# Engineering an antibody Fv against an archaeal ArsR-type protein

The target was an archaeal protein containing an ArsR-type helix-turn-helix domain, a fold commonly used to bind DNA.

Target sequence: MLKAKVFKALSDPVRLKILTHLRNGEKCVCEIVPYIGIPQPLVSRHLAILKRCGLVKNRKMGNRRLYFVTDPAIFKIIDAVNDDLLSALLKHAVEQIV

Starting Fv: VH: DVQLQESGPGLVKPSQSLSLTCSVTGYTSTAGTVENWIRQFPGNKLEWMGYIASGRYVSYNPSLKNRVSITRDTSKNQFFLKLNSVTAEDTARYYCTRNGGSSIYWGQGTLVTVSA VL: DIVMTQSQKFMSTSVGDRVSITCKASQNVDLELAWYQQKPGQSPKLLIYSATNRYTGVPDRFTGSGSGTDFTLTINNMKSEDLADYFCQQMYKSHRTFGAGTKLELK

Here is the predicted structure of the unmutated complex.
């Protein structure tokens, strides 16, 4: 598994929001869709991207599929990009352009 | 339907270890679950102590991380809290909880008093 | 750590009132916020998850609202059985934190 493949999967605001929601345990698509607020086919596409890189799995429970994070250690990476870092990076970027 | 029940000694002497068991009935699969220990002090303050999630991944409250451990026995549908070197300040009602699906399930809680 | 602040420790109210309990997070928690009701001698009971979703069996007079840092639990047409402690909890980060609670009392 290449690091770039993992970062590419994380480089989307919808997928980051899905992962944050799944931090609190498995969810069905029926719950994820209203939480994200976009049409179900688009949510399913994002889940497939996360699944193909191994960040999430699903399992059947009756007629529903429940999605969950495979290794919660991924949140150490996500949480490292915090508000202090983002503010610093934005300040540096603005100083260079304008 | 998921049910959680705490068990363990209600009285522990200072400097000893507190050990609690959470027994899970109903839906017992741990895939996609986050299982927590939370305590409530006299005066009603709630404190998250830690969780165990997929596989053996644990996360602990930093204020407790040198004293707390959380483990799981999937064959018995149980998970466990151990808190070392207890003092009177650890006197609280201890709850186990599980996050899964659209719910957060709580046990009834067990009172643990730390006293000589 | 994300500090959850419930600035109202006690609230005096009457049956039939509309009651709003606030919870402020020290940093963004998106919608990863739960509300609990706790009566004496009982465990906390889930009322609202994901900031706005009522848990199964919770009466529709309970409404959660807000996102990010500012959250509100509203009880419309308050009933005597709603006298309890109310807690918010963020689950945005692994280190989960709770508000100190708001106790509803009769006037």
């Amino acid at each position: 598994m290449l690091k770039a493949k993992v970062f590419k999967a994380l480089s989307d605001p919808v997928r980051l929001k899905i992962l944050t929601h799944l931090r609190n345990g498995e969810k069905c698509v029926c719950e994820i869709v209203p939480y994200i607020g976009i049409p179900q086919p688009l949510v399913s596409r994002h889940l497939a991207i996360l699944k193909r890189c191994g960040l999430v799995k699903n399992r059947k429970m009756g007629n529903r599929r429940l999605y969950f994070v495979t290794d919660p250690a991924i949140f150490k990476i996500i949480d490292a990009v915090n508000d202090d870092l983002l503010s610093a990076l934005l300040k540096h970027a603005v100083e260079q352009i304008v | 339907d998921v049910q959680l029940q705490e068990s363990g000694p209600g009285l522990v002497k200072p400097s000893q270890s507190l050990s609690l068991t959470c027994s899970v009935t109903g839906y017992t699969s741990t895939a996609g679950t986050v299982e927590n220990w939370i305590r409530q002090f006299p005066g009603n303050k709630l404190e998250w102590m830690g969780y165990i999630a997929s596989g053996r991944y644990v996360s602990y409250n930093p204020s407790l991380k040198n004293r707390v451990s959380i483990t799981r026995d999937t064959s018995k549908n149980q998970f466990f809290l151990k808190l070392n070197s207890v003092t009177a300040e650890d006197t609280a009602r201890y709850y186990c909880t599980r996050n899964g699906g659209s719910s957060i399930y709580w046990g009834q809680g067990t009172l643990v008093t730390v006293s000589a | 750590d994300i500090v959850m602040t419930q600035s109202q420790k006690f609230m005096s109210t009457s049956v039939g009132d509309r009651v709003s309990i606030t919870c402020k997070a020290s940093q963004n928690v998106d919608l990863e916020l739960a509300w609990y009701q706790q009566k004496p001698g009982q465990s906390p009971k889930l009322l609202i998850y994901s900031a706005t979703n009522r848990y199964t069996g919770v009466p529709d007079r309970f409404t959660g609202s807000g996102s990010g840092t500012d959250f509100t639990l509203t009880i419309n047409n308050m009933k005597s059985e709603d006298l309890a402690d109310y807690f918010c909890q963020q689950m945005y980060k692994s280190h989960r934190t709770f508000g100190a609670g708001t106790k509803l009392e009769l006037k």

The site centred on a polar loop, Asn24 to Cys28, flanked by helices bearing Arg23, Glu31 and Tyr35, and extended to a patch around Pro72. Numbering is sequential along each chain; binder residues carry the prefix VH or VL, and unprefixed residues belong to the target. All structures were modelled, and effects on binding were predicted from them rather than measured. Each candidate was made from the best design so far, called the template.

## 1. VH 53, VL 92 and VL 96

The first candidate had threonine in place of VH Ala53, glycine in place of VL Tyr92 and leucine in place of VL Arg96. The alanine had grazed Pro72, the tyrosine had rested on Thr20, and the arginine had hydrogen-bonded to Asn24. The candidate was predicted to roughly match the template, which was retained.

VL Gly92 preserved a backbone hydrogen bond to Arg23. Asn24 lost two hydrogen bonds but gained packing from VH Val34, perhaps in compensation.

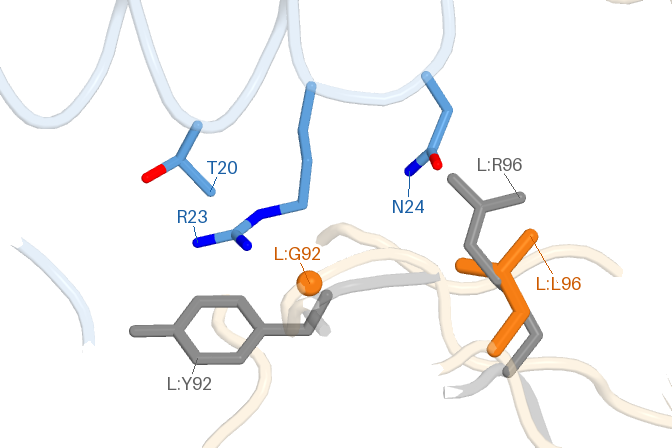
Glycine in place of VL Tyr92 and leucine in place of VL Arg96, with old side chains gray, new ones orange, and target Thr20, Arg23 and Asn24 blue. These views use one predicted model apiece and draw its polar contacts as dashes; the text follows the consensus of the predictions, so the two can differ.

## 2. VH 100, VH 101 and VL 91

Phenylalanine went in place of VH Gly100, serine in place of VH Gly101 and glutamine in place of VL Met91. The first glycine had brushed Glu26, the second had made backbone bonds to Glu26 and Lys27, and the methionine had engaged Asn24. With these replacements, predicted binding went down.

No reliable pose emerged. The phenylalanine may have crowded the target loop, although its effect was not isolated.

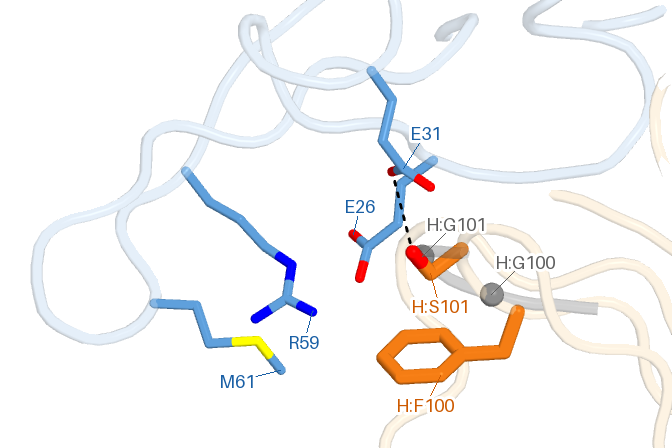
Phenylalanine in place of VH Gly100 and serine in place of VH Gly101, with Glu26, Glu31 and Arg59.

## 3. VL 93

Valine was tried in place of VL Lys93, which had only skimmed Arg23. Computed binding was essentially unchanged, and the lysine stayed. Valine made equally little contact, suggesting that this side chain contributed little.

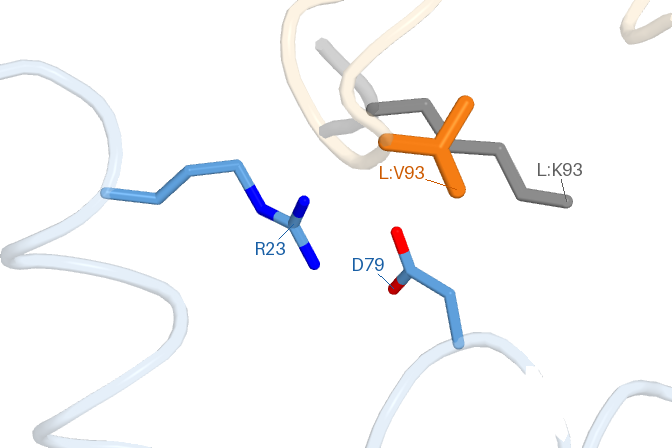
Valine in place of VL Lys93, with Arg23 and Asp79.

## 4. VH 31 and VH 57

This candidate carried threonine in place of VH Ala31 and lysine in place of VH Tyr57. The alanine had lightly touched Glu26, Arg59 and Phe68, while the tyrosine had lain against Pro72 and Ala73. The prediction was far worse binding.

The complex could not be modelled confidently. Aromatic rings pack well against proline, so losing one was a plausible cause.

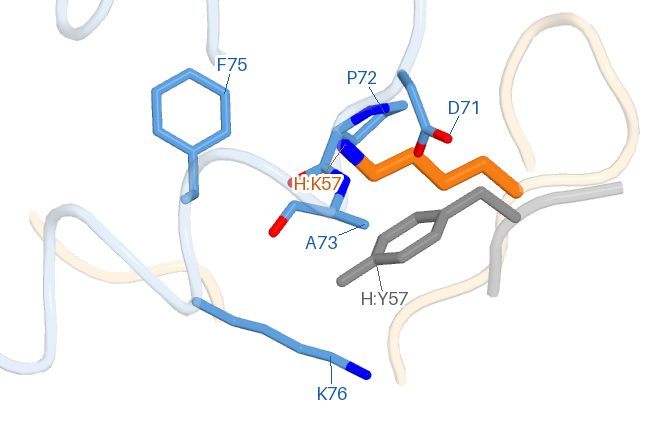
Lysine in place of VH Tyr57, laid onto the template's pose, with Asp71, Pro72 and Ala73.

## 5. VH 32, VH 57 and VL 94

Aspartate was put in place of VH Gly32, phenylalanine in place of VH Tyr57 and tyrosine in place of VL Ser94. The glycine had bonded backbone to backbone with Glu26, the original tyrosine had covered Pro72 and Ala73, and the serine had grazed Arg23. Predicted affinity decreased sharply relative to the template.

The pose was uncertain, but aspartate could have disturbed the backbone pairing or been repelled by Glu26.

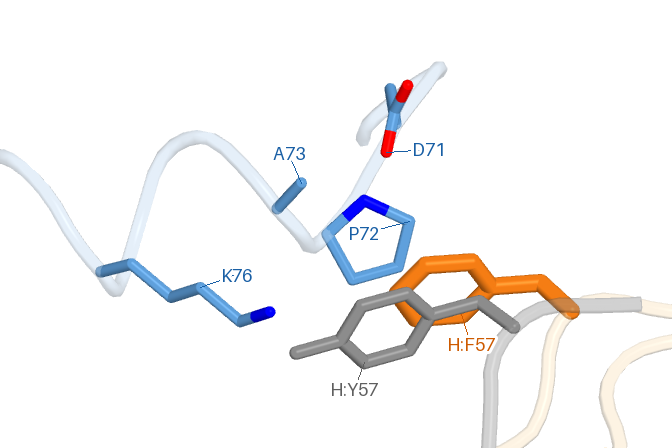
Phenylalanine in place of VH Tyr57, laid onto the template's pose, with Pro72 and Ala73.

## 6. VH 57, VL 31 and VL 32

Phenylalanine in place of VH Tyr57 was combined with tyrosine in place of VL Leu31 and leucine in place of VL Glu32. VH Tyr57 had contacted Pro72, VL Leu31 had met Tyr35, and VL Glu32 had hydrogen-bonded to His21, Asn24 and Tyr35. Modelled affinity fell steeply.

No dependable pose was found. Leucine's side chain cannot form hydrogen bonds, making loss of the glutamate's network a likely contributor.

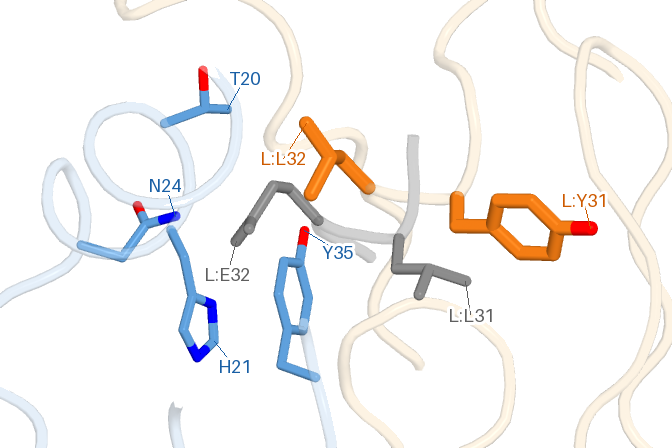
Tyrosine in place of VL Leu31 and leucine in place of VL Glu32, laid onto the template's pose, with His21, Asn24 and Tyr35.

## 7. VH 32, VL 50 and VL 91

The replacements were asparagine in place of VH Gly32, tyrosine in place of VL Ser50 and phenylalanine in place of VL Met91. The old residues had contacted Glu26, Tyr35 and Asn24, respectively. The candidate was predicted to underperform the template by a wide margin.

Its placement remained unresolved. Each replacement added bulk at an existing contact, so crowding was possible.

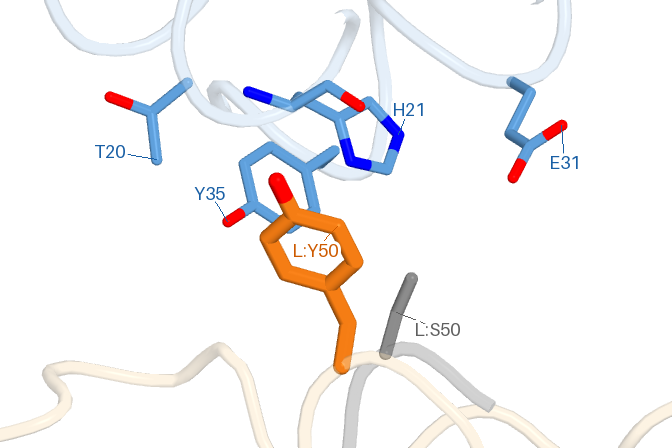
Tyrosine in place of VL Ser50, laid onto the template's pose, with His21, Glu31 and Tyr35.

## 8. VH 53

Tyrosine was introduced in place of VH Ala53, a CDR-H2 residue that had scarcely reached Pro72. Predicted binding went up greatly, and this candidate became the template.

The tyrosine packed against Arg23, Val69 and Pro72 and hydrogen-bonded to the backbones of Leu22 and Val69. Its ring probably filled space that alanine had left empty, with the hydroxyl anchoring it. Neighbouring contacts shifted too: VH Ala31 settled against Phe68, while VH Tyr27 lost its packing against Arg59.

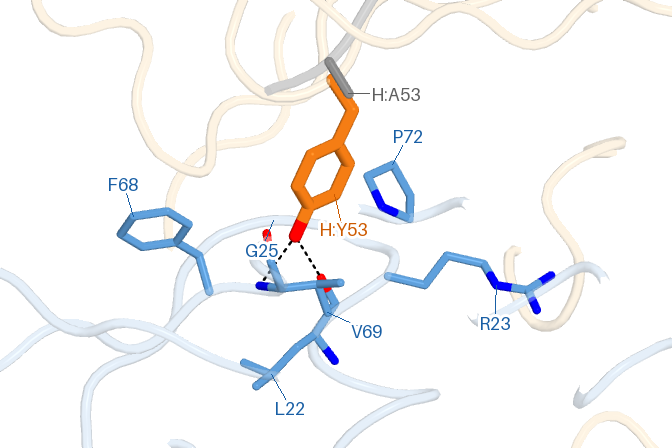
Tyrosine in place of VH Ala53, with Leu22, Arg23, Val69 and Pro72.

## 9. VH 101

Serine went in place of VH Gly101 in CDR-H3, whose backbone had bonded to Lys27. Computed binding was about unchanged, and the template stood. The serine hydrogen-bonded to Glu31 instead, apparently an even exchange.

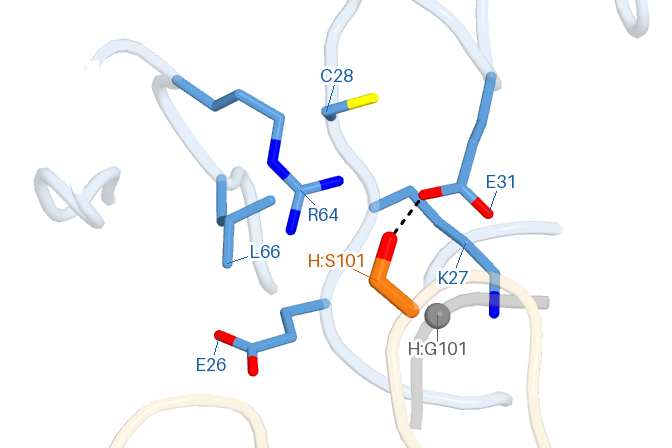
Serine in place of VH Gly101, with Lys27, Cys28 and Glu31.

## 10. VH 57, VH 101 and VL 94

This candidate had phenylalanine in place of VH Tyr57, serine in place of VH Gly101 and glutamate in place of VL Ser94. The tyrosine had rested on Asp71 and Pro72, the glycine had bonded to Lys27, and the old serine had brushed Arg23. The prediction was better binding, and all three replacements entered the template.

Phenylalanine kept the ring's contacts, and VH Ser101 bonded to Glu31. VL Glu94 formed a salt bridge with Arg23, packed against Phe75 and made a backbone hydrogen bond to Asp79. The charge pairing was a plausible source of the gain, but was not tested alone.

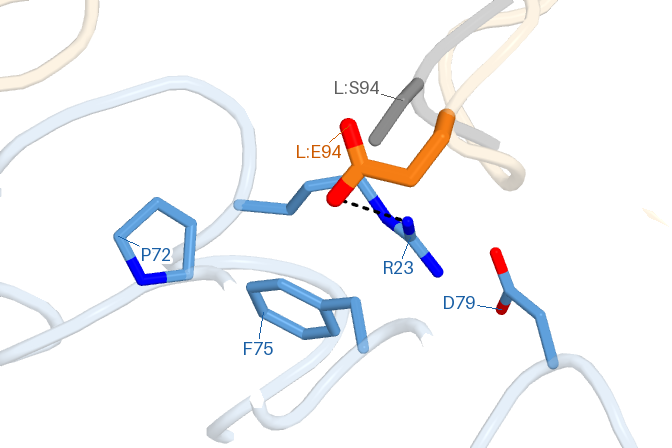
Glutamate in place of VL Ser94, with Arg23, Phe75 and Asp79.

## 11. VH 57, VH 99 and VL 50

Glutamine was put in place of VH Phe57, isoleucine in place of VH Asn99 and glycine in place of VL Ser50. The ring had covered Asp71 and Pro72, the asparagine had bonded to the Asn24 backbone, and the serine had grazed His21. Predicted affinity decreased relative to the template.

Glutamine retained only Pro72, isoleucine met Asn24 without a hydrogen bond, and glycine made no lasting contact. Reduced packing and the missing bond may both have mattered.

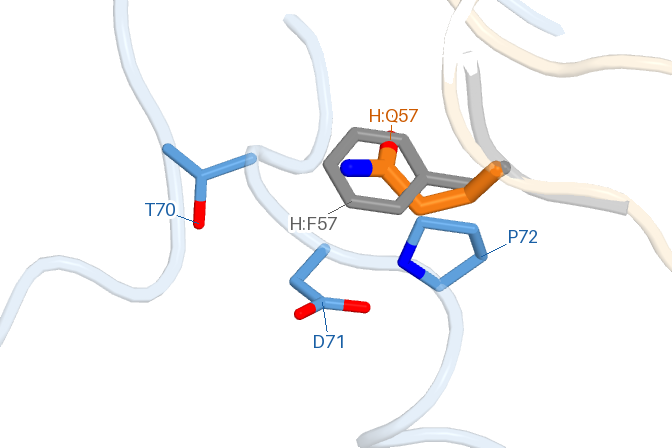
Glutamine in place of VH Phe57, with Thr70, Asp71 and Pro72.

## 12. VH 59 and VL 96

Tyrosine went in place of both VH Ser59, which had no stable target contact, and VL Arg96, which had hydrogen-bonded to Asn24 and the Arg23 backbone. Modelled affinity rose, and both replacements joined the template.

The tyrosines' own contacts did not explain this: VH Tyr59 made none consistently, and VL Tyr96 only skimmed Arg23 and Asn24. The benefit may have been indirect, since VH Arg98 gained a salt bridge with Glu26, although it also approached the like-charged Arg59 and some other contacts were lost.

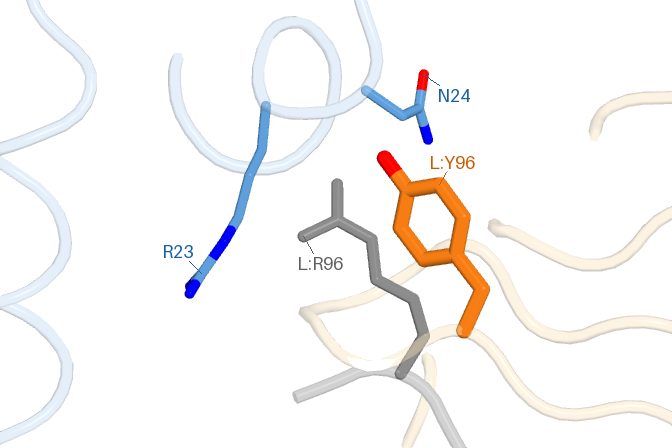
Tyrosine in place of VL Arg96, with Arg23 and Asn24.

## 13. VL 50 and VL 96

Histidine was tried in place of VL Ser50, which had lain against Tyr35, with tryptophan in place of VL Tyr96, which had brushed Arg23 and Asn24. The candidate was predicted to roughly match the template and was not adopted.

Histidine packed against His21, Lys27 and Glu31, and tryptophan against Asn24. However, VH Ser101 lost its hold on Lys27 and Cys28, possibly cancelling those gains.

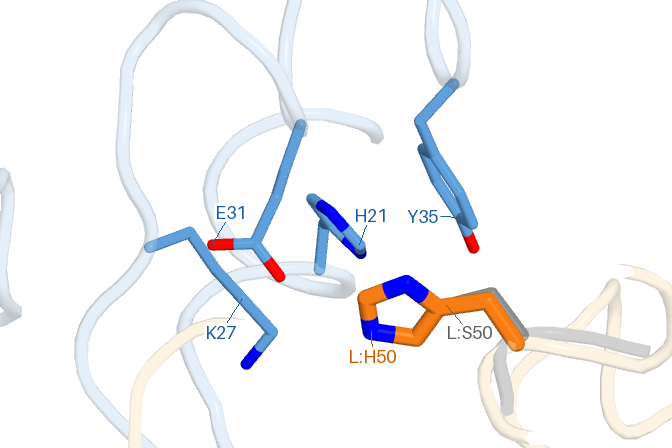
Histidine in place of VL Ser50, with His21, Lys27, Glu31 and Tyr35.

## 14. VH 53, VH 57 and VH 100

The replacements were threonine in place of VH Tyr53, arginine in place of VH Phe57 and leucine in place of VH Gly100. Both rings had contacted Pro72, the tyrosine also engaging Leu22 and Val69, while the glycine had grazed Glu26. Predicted binding went down drastically.

No trustworthy pose resulted. Removing both rings probably undid the packing around Pro72, although leucine may also have interfered.

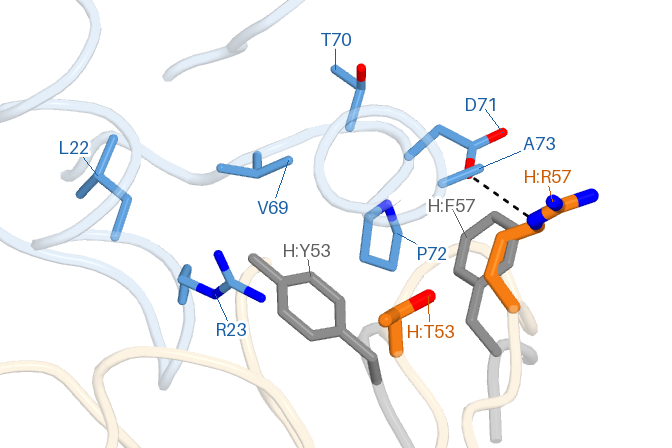
Threonine in place of VH Tyr53 and arginine in place of VH Phe57, laid onto the template's pose, with Leu22, Val69 and Pro72.

## 15. VH 31, VL 94 and VL 96

This candidate carried isoleucine in place of VH Ala31, aspartate in place of VL Glu94 and asparagine in place of VL Tyr96. The alanine had rested on Phe68, the glutamate had paired with Arg23, and the tyrosine had skimmed Arg23 and Asn24. Computed binding was weakened relative to the template.

The Phe68 contact and Arg23 salt bridge survived, and asparagine bonded to Asn24. The cost may have arisen elsewhere, as VH Arg98 lost its bridge to Glu26 and VL Glu32 its bond to Asn24.

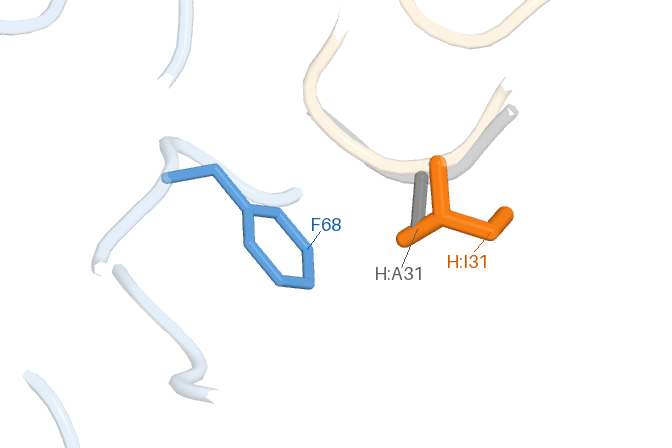
Isoleucine in place of VH Ala31, with Phe68.

## 16. VL 31

Arginine was put in place of VL Leu31, which had leaned against Tyr35. The prediction was no appreciable difference, so leucine remained. Arginine met the same ring, its aliphatic stem presumably standing in for leucine.

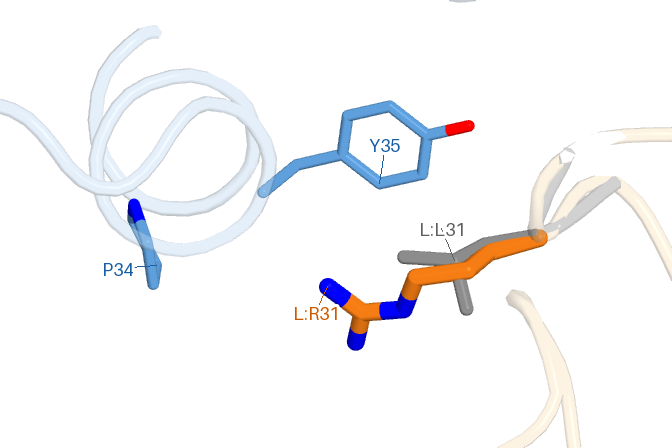
Arginine in place of VL Leu31, with Pro34 and Tyr35.

## 17. VL 92

Valine went in place of VL Tyr92, which had packed against Thr20. Predicted affinity roughly matched that of the template, which was kept. Valine hardly reached Thr20 or Arg23, suggesting, as glycine had earlier, that this ring was dispensable.

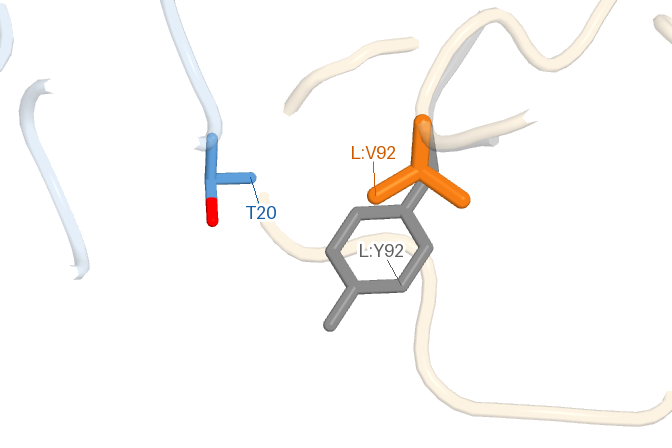
Valine in place of VL Tyr92, with Thr20.

## 18. VH 29, VH 57 and VL 32

Asparagine was tried in place of VH Ser29, leucine in place of VH Phe57 and aspartate in place of VL Glu32. The serine had grazed Arg59, the ring had covered Asp71 and Pro72, and the glutamate had bonded to His21, Asn24 and Tyr35. Modelled affinity fell.

Asparagine packed against Arg59, but leucine lost Asp71 and the shorter aspartate no longer bonded to His21. These losses, along with that of the bridge from VH Arg98 to Glu26, probably outweighed the new packing.

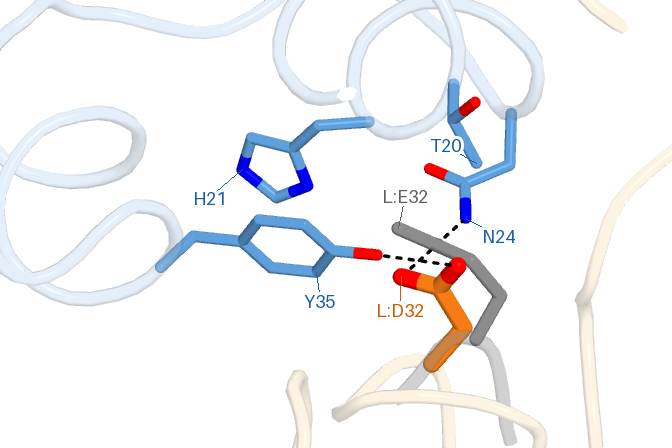
Aspartate in place of VL Glu32, with His21, Asn24 and Tyr35.

## The resulting design

Candidate 12 was the best overall, with far better predicted binding than the starting Fv. It carried six replacements: VH Tyr53, VH Phe57, VH Tyr59, VH Ser101, VL Glu94 and VL Tyr96.

Final Fv: VH: DVQLQESGPGLVKPSQSLSLTCSVTGYTSTAGTVENWIRQFPGNKLEWMGYIYSGRFVYYNPSLKNRVSITRDTSKNQFFLKLNSVTAEDTARYYCTRNGSSSIYWGQGTLVTVSA VL: DIVMTQSQKFMSTSVGDRVSITCKASQNVDLELAWYQQKPGQSPKLLIYSATNRYTGVPDRFTGSGSGTDFTLTINNMKSEDLADYFCQQMYKEHYTFGAGTKLELK

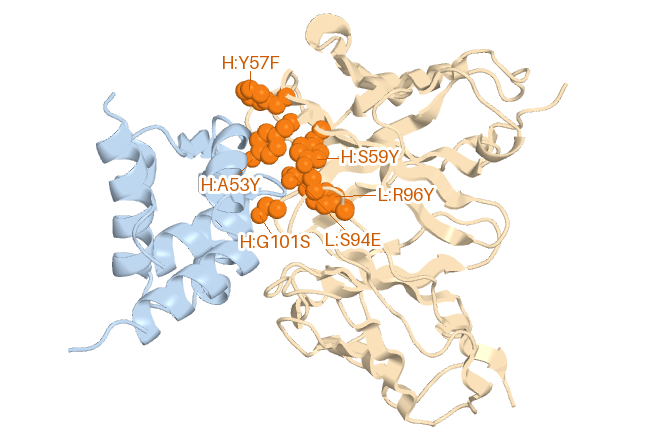
The whole final complex, with the target pale blue, the binder pale orange and side chains differing from the start as orange spheres.

## What the predictions favored

The predictions favored aromatic packing around Pro72. Tyrosine at VH 53, offering both a ring and a hydrogen bond to the target backbone, was the only replacement to improve predicted binding alone. At VH 57, either tyrosine or phenylalanine served.

The polar surface favored complementary partners: glutamate at VL 32 for His21, Asn24 and Tyr35, glutamate at VL 94 for Arg23, and arginine at VH 98 for Glu26. VH Gly32, VH Asn99 and VL Met91 held the central loop, while serines at VH 101 and VH 102 bonded to Glu31. Tyrosines at VH 59 and VL 96 were favored as a pair for unclear reasons, and VL 31, VL 92 and VL 93 tolerated the changes tried.

The predictions argued against removing the ring at VH 57, replacing the glycines at VH 32 or VH 100, exchanging VL Met91, and shortening VL Glu32 or making it nonpolar. Each of these cautions rested on candidates with several replacements, so the individual costs remained inferences.